# Designing a minibinder against a DUF4375 domain-containing protein

The target is a DUF4375 domain-containing protein from Myxococcota.

Target sequence: MAWAAEWYGRHEPVVDRWLHELEAAQDPSWPAAEHAAFCLVHHRASETDGRPDWEAFDVTGFLFQDLPEGGTVGLQGPVEEFFDHLVEIFRRFVEADLVDAERGEEWLAELTEAREDFLVFFDEERPWEEREAIWLRRLGRERVA

Starting binder sequence: SKERKKQIIELIDEAEKILDTEKFKELQKRSWYARRLKIIIEKEREIIENIELSEKELAKLEKEVRRHHKDIKALYAAA

Here is the predicted structure of the unmutated complex.
Amino acid sequence: MAWAAEWYGRHEPVVDRWLHELEAAQDPSWPAAEHAAFCLVHHRASETDGRPDWEAFDVTGFLFQDLPEGGTVGLQGPVEEFFDHLVEIFRRFVEADLVDAERGEEWLAELTEAREDFLVFFDEERPWEEREAIWLRRLGRERVA
Amino acid sequence: SKERKKQIIELIDEAEKILDTEKFKELQKRSWYARRLKIIIEKEREIIENIELSEKELAKLEKEVRRHHKDIKALYAAA
């Protein structure tokens, strides 16, 4: 069974509508927007052995474990643009009832709270030690002496 | 291992043949996942050919390739 195909299909109308809005506004960031939508939707499909859902969505794990391991952040433009697209498309998923409203608002708050740490973590001009400190703190880990 | 890497490459080869068919290309016009599967397979080939992977990483990649290959076949058969 192609559960991932069904999962993508549920989100596709919302993504297509948003990309159309960006195109109509002559906003060239639409590839970054589509990529951000893909990263979100694919994450849940990849984390689920059966039919995907949002129930076990772990915002911190997504932002600070899955996305860094995938190496896809920044492929379609600036990291700030990618992150802001992530938040916008997720908000649209909540508005479209693809995500439970109460849980969705909690996750949106988590995303918003994480923005600055995310941008610092993915800034390649920062020393690794600084970026690692954010990563360790976010994942609730300590360096073992 | 060498054998696991060979099996992964064979699955990718088969998936690419299906992705190149006119039937699958037409499916991509109406299915977001079908469009993304082409990009996913391209990335998986890049990884297996260009990155030295530990046995643990190779096992993880094999699992993902088998899943995407299965999905490609299922989508193709259903179209």

All structures and outcomes here are computed from models of the binding interface, rather than measured.

## The central helical contacts

What happens when the starting binder, the initial parent, receives Trp32Gln/Tyr33Phe/Lys43Phe in helix 3?

Prediction: Computed binding goes down. In the parent, Trp32 lies against target Tyr8, Glu12, Val15, Ala37, Phe38 and Val41 and hydrogen-bonds to Glu34. Binder Tyr33 meets target Ala4 and Tyr8, while binder Lys43 only grazes the target. The mutant cannot be placed reliably. Removing a large ring from a mostly hydrophobic patch is a plausible cause, though the mutations are not tested separately.

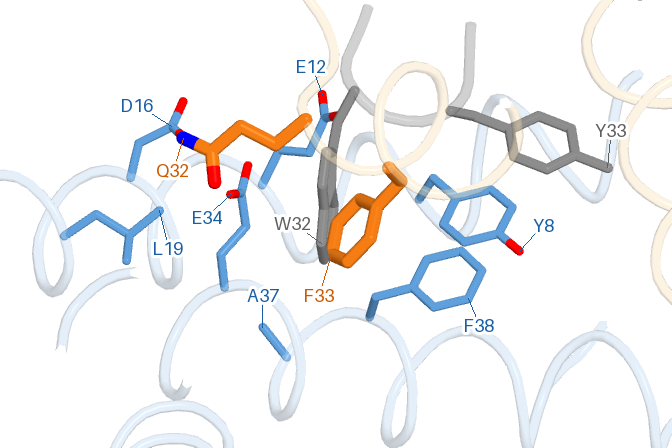
Trp32Gln/Tyr33Phe, with old side chains in gray, new ones in orange and target residues, including Tyr8, Glu12, Glu34 and Phe38, in blue. Here and below, any dashes link polar atoms that lie close in one sampled model; some don't hold up in repeat predictions, and the text doesn't count them.

How does Arg67Ser, in binder helix 4, compare with the parent?

Prediction: It comes out behind. Arg67 hydrogen-bonds to the backbone of target Ala45 and rests against Ser46. Serine is probably too short to reach them, although the mutant's position is too uncertain to show its contacts.

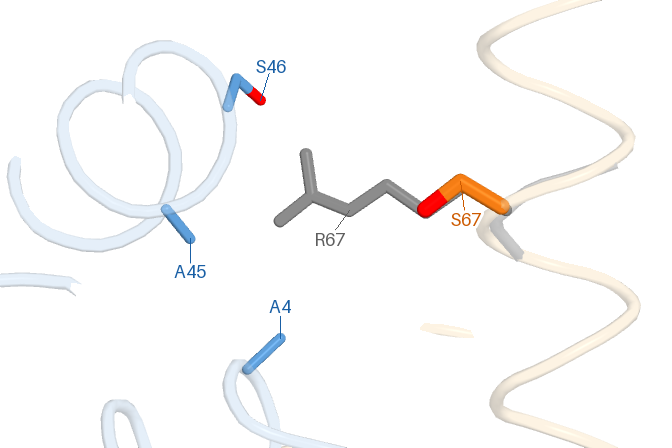
Arg67Ser overlaid on the parent's pose, with target Ala4, Ala45 and Ser46.

What does Arg36Asp/Ile40Thr/Lys70Met do across binder helices 3 and 4?

Prediction: The modelled interface deteriorates. Binder Arg36 forms a salt bridge with target Glu34 and, together with binder Ile40, covers target Phe38. Binder Lys70 only brushes target Met1. No dependable pose emerges for the mutant. Aspartate may repel target Glu34, and threonine offers Phe38 less nonpolar surface, but neither effect is isolated.

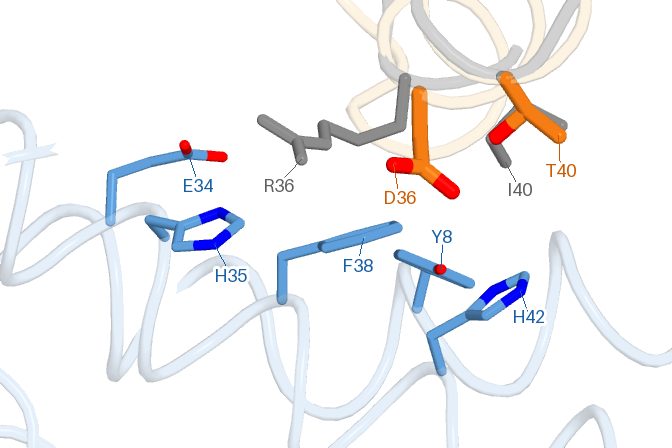
Arg36Asp/Ile40Thr overlaid on the parent's pose, with target Glu34, His35 and Phe38.

What if binder helix 3 carries only Ile40Glu?

Prediction: Predicted affinity decreases, and the binder's placement becomes uncertain. Isoleucine gives target Phe38 a hydrophobic neighbor. A carboxylate is probably a poor substitute because it is costly to shield from water against an aromatic ring.

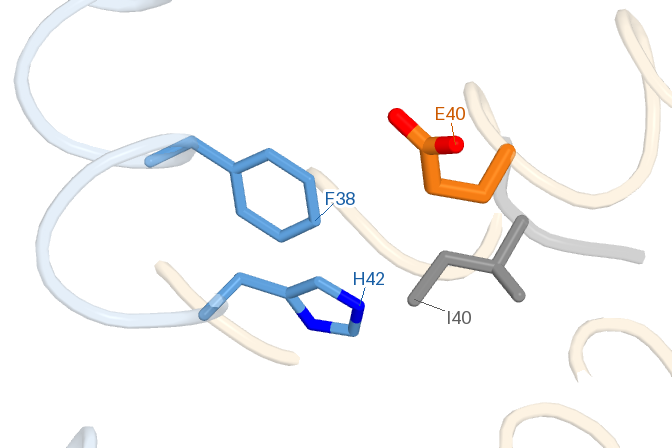
Ile40Glu with target Phe38 and His42.

How does the aromatic exchange Trp32Phe affect the binder?

Prediction: It is predicted to weaken binding. Phenylalanine is smaller than tryptophan and lacks the ring NH that can hydrogen-bond to target Glu34. Either difference could matter in this parent, but the mutant's model is too uncertain to tell.

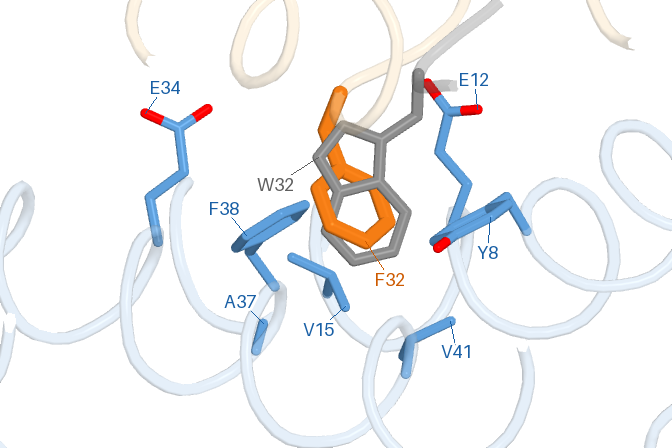
Trp32Phe among target Tyr8, Glu12, Val15, Glu34, Ala37, Phe38 and Val41.

What follows from Trp32Phe/Tyr33Ser/Asp71Phe, spanning binder helices 3 and 4?

Prediction: The modelled interface improves greatly, and this mutant becomes the parent. Binder Asp71 scarcely reaches target Ala4, whereas Phe71, in a shifted pose, lies against target Met1, Ala4, Tyr8, His42, Ala45 and Ser46. Binder Phe32 covers much of the old tryptophan site, and Ser33 meets target Tyr8 and Phe38.

Elsewhere, binder Ser31 gains a hydrogen bond to target Glu12, binder Arg35 moves its salt bridge from target Glu12 to Glu34, and binder Lys60 loses its bridge to target Glu69. Trp32Phe is unfavorable alone, so the accompanying mutations appear to outweigh its cost or change what that position needs.

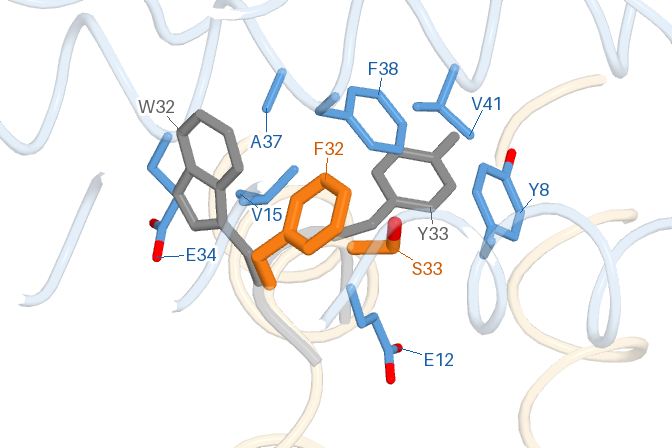
Trp32Phe/Tyr33Ser, with the earlier binder overlaid on the mutant's pose, near target Tyr8, Glu12, Val15 and Phe38.

What does restoring the binder's aspartate with Phe71Asp do?

Prediction: Computed binding goes down sharply. The ring's broad contact shrinks to packing and a hydrogen bond with target Tyr8. The pose shifts, separating binder Arg36 from target Gly74 and binder Ile40 from target His35. This reversion shows that the new parent depends on Phe71, probably for the nonpolar surface it buries.

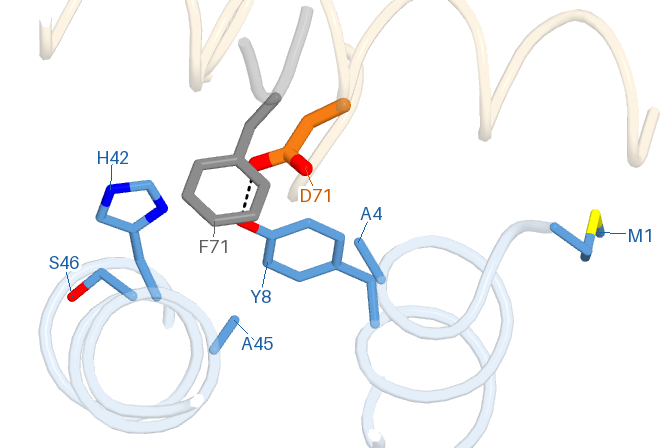
Phe71Asp with target Met1, Ala4, Tyr8, His42, Ala45 and Ser46.

How does the binder respond to Arg36Gln in helix 3?

Prediction: Predicted affinity is about the same, and the parent keeps Arg36. Both side chains lie along target Glu34, His35 and Phe38. Glutamine gives up the salt bridge to Glu34 and the hydrogen bonds to target His35 and Gly74, but hydrogen-bonds to target Glu34 and Gln76. A long polar side chain therefore seems sufficient here, even without a charge.

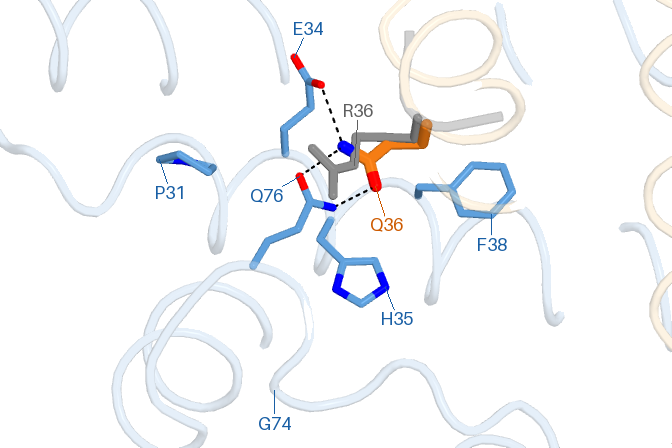
Arg36Gln with target Glu34, His35, Phe38, Gly74 and Gln76.

## Around target Trp3, Phe38 and Arg44

What is the effect of Lys70Tyr in binder helix 4?

Prediction: Computed binding goes up, and Tyr70 is carried forward in the new parent. Lysine rests on target Met1, while tyrosine rests on target Trp3, where contact between aromatic rings may help. The gain could also lie elsewhere: binder Phe32 now reaches target Val41, binder Glu64 forms a salt bridge with target Arg44 and no longer sits near target Asp66, and binder Arg67 hydrogen-bonds to the backbone of target His42.

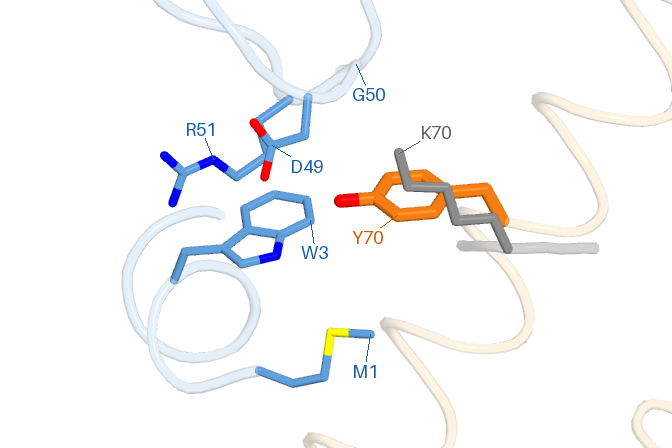
Lys70Tyr with target Met1, Trp3, Asp49, Gly50 and Arg51.

Where does Leu37Ala, in binder helix 3, leave the design?

Prediction: It comes out far behind. Leucine touches target Phe38, whereas alanine keeps no consistent contact with the target. Some contacts form elsewhere, but the links from binder Glu64 to target Arg44 and from binder Arg67 to target His42 disappear, as does that from binder Ile47 to target Val73. Leucine's bulk may help seat both helices.

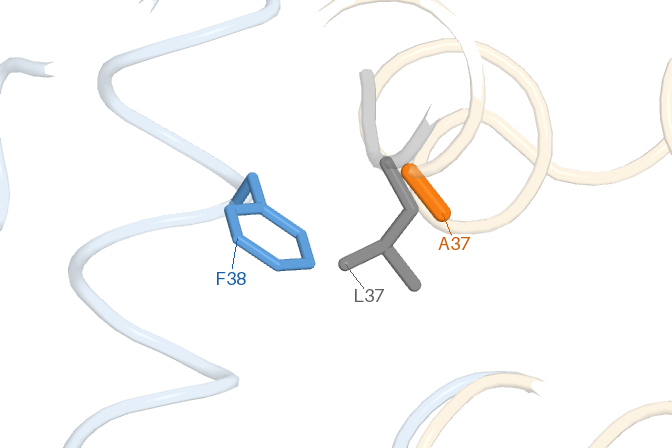
Leu37Ala with target Phe38.

How does the binder fare with Leu37Ile/Tyr70Val/Phe71Gln?

Prediction: Predicted affinity decreases greatly, and the mutant has no trustworthy pose. In the parent, Leu37 meets target Phe38, Tyr70 meets target Trp3, and Phe71 now sits against target Trp3, His42 and Pro52. Losing both rings beside Trp3 is a likely cause, though the different branching of isoleucine may contribute.

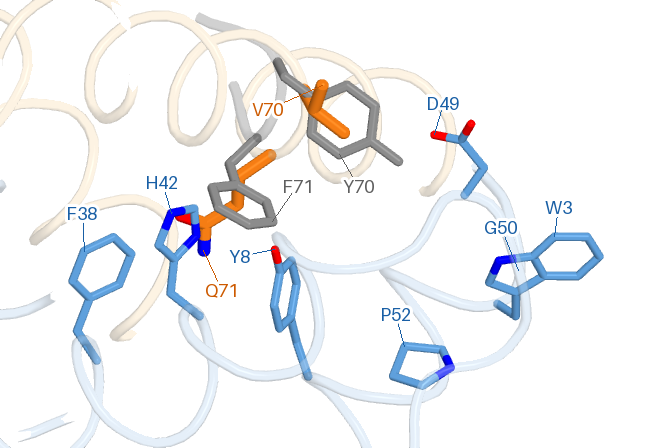
Tyr70Val/Phe71Gln with target residues including Trp3, His42 and Pro52.

What happens with Arg67Tyr in binder helix 4?

Prediction: The modelled interface deteriorates markedly. Despite lying near the like charge of target Arg44, binder Arg67 hydrogen-bonds to the backbone of target His42, His43 and Gly50. Tyrosine touches target Arg44 and Gly50 but makes none of those bonds. This loop appears to suit arginine's spread of hydrogen-bond donors more than a ring.

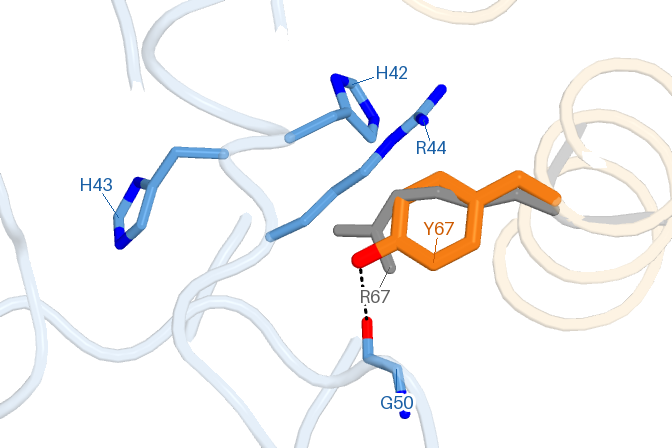
Arg67Tyr with target His42, His43, Arg44 and Gly50.

## The hydrophobic patch and its rim

What does Phe32His/Ser33Met/Lys63Trp do to the binder?

Prediction: It is predicted to weaken binding substantially. Binder Phe32 occupies the patch around target Val15, Ala37, Phe38 and Val41, binder Ser33 only skims the target, and binder Lys63 lies near target Arg44. Histidine may be too polar for the patch, and the other replacements may crowd their surroundings. With the mutant's placement unresolved, these possibilities cannot be separated.

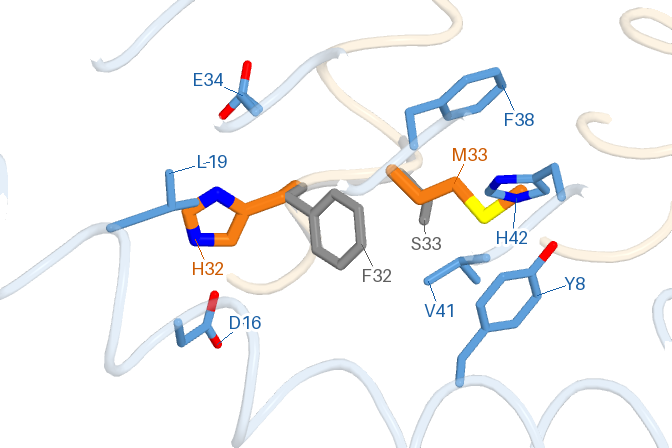
Phe32His/Ser33Met overlaid on the parent's pose, with target Tyr8, Glu34, Phe38 and Val41.

How does Arg30Lys, in binder helix 2, compare with the parent?

Prediction: Computed binding is essentially unchanged, and Arg30 stays. Either side chain makes only glancing contact with target Glu12 and Asp16. Keeping the charge at such a peripheral site probably disturbs little.

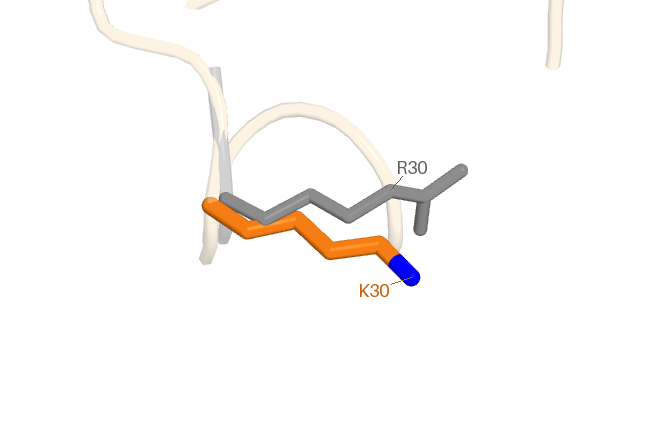
Arg30Lys, with no target residue near enough to draw.

What follows from the charge reversal Lys63Glu in binder helix 4?

Prediction: Predicted affinity decreases steeply. Lys63 sits near target Arg44, so glutamate might be expected to form a salt bridge, yet it finds no lasting partner on the target. The pose shifts, and although some new packing appears, binder Phe32, Arg36 and Ile40 lose their respective contacts with target Val41, Gly74 and His35. The local contacts do not explain why the binder moves.

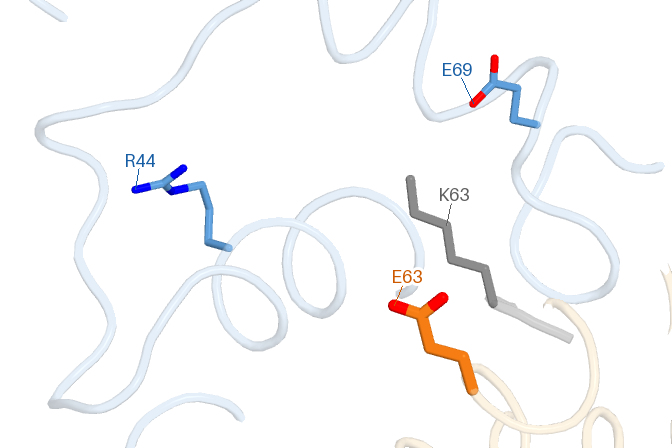
Lys63Glu with target Arg44 and Glu69.

What is the result of Arg35Val/Lys43Gly/Arg67Tyr in binder helices 3 and 4?

Prediction: The mutant comes out far behind and cannot be positioned with confidence. It replaces the side chains that pair with target Glu34, rest on target Val73 and bond to the backbone around target His43, respectively. Arg67Tyr is already very costly alone, so the share of the other mutations is unknown, although glycine generally destabilizes helices.

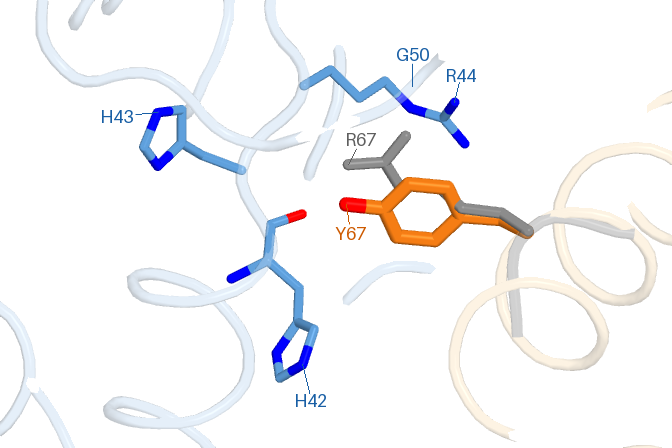
Arg67Tyr overlaid on the parent's pose, with target His42, His43, Arg44 and Gly50.

How does the binder respond to Arg36Phe/Glu52Ile/Phe71Asn?

Prediction: Computed binding goes down heavily, leaving the pose in doubt. Phenylalanine cannot reproduce the polar bonds from binder Arg36 to target Glu34, His35, Gly74 and Gln76. Asparagine offers little of the surface that binder Phe71 presents to target Trp3, His42 and Pro52. Both seem likelier causes than the change at Glu52, a binder loop residue with no regular target contact.

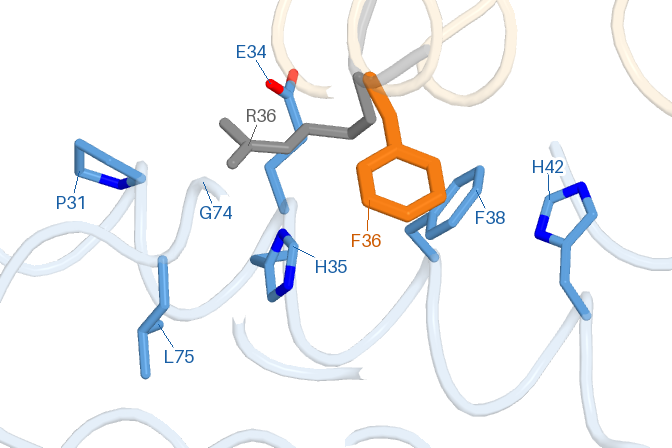
Arg36Phe overlaid on the parent's pose, with target Glu34, His35, Phe38 and Gly74.

What does Leu75Trp do near the end of binder helix 4?

Prediction: The modelled interface deteriorates severely. Leucine fits against target Tyr8, while the tryptophan mutant yields no reliable arrangement. The larger side chain may not fit between the helices, but such crowding is only an inference.

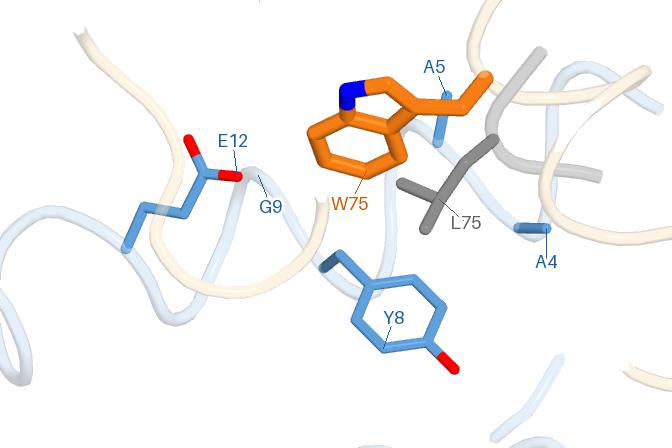
Leu75Trp with target Ala4, Ala5, Tyr8, Gly9 and Glu12.

## The whole interface

The best design carries Trp32Phe/Tyr33Ser/Lys70Tyr/Asp71Phe and comes out far ahead of the starting binder in the prediction.

Final binder sequence: SKERKKQIIELIDEAEKILDTEKFKELQKRSFSARRLKIIIEKEREIIENIELSEKELAKLEKEVRRHHYFIKALYAAA

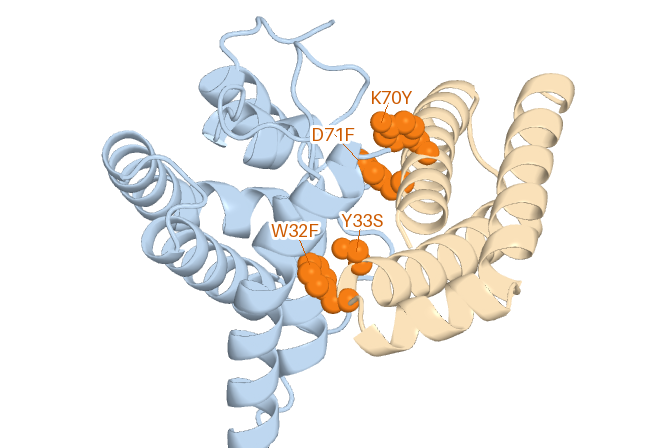
The final complex, with the target in pale blue, the binder in pale orange and the side chains that differ from the start as orange spheres.

The predictions favor hydrophobic cover for target Phe38 and its neighbors, supplied in binder helix 3 by Phe32, Leu37 and Ile40. In helix 4 they favor aromatic rings at positions 70 and 71 against target Trp3, with Phe71 also reaching target His42 and Pro52, and a medium-sized leucine at 75 beside target Tyr8. Phe32 is supported only in combination with Ser33 and Phe71.

Around this core, the models favor arginine at binder position 67 for hydrogen bonds to the target backbone, and a long polar side chain, arginine or glutamine, at binder position 36 beside target Glu34. Binder Arg35 and Glu64 add salt bridges to target Glu34 and Arg44, though neither is tested alone.

The predictions argue against acidic side chains at binder positions 40 and 71, trimming 37 to alanine, enlarging 75 to tryptophan, and replacing Arg67 with serine or tyrosine. They also favor keeping binder Lys63 over glutamate, even with a like charge nearby on the target.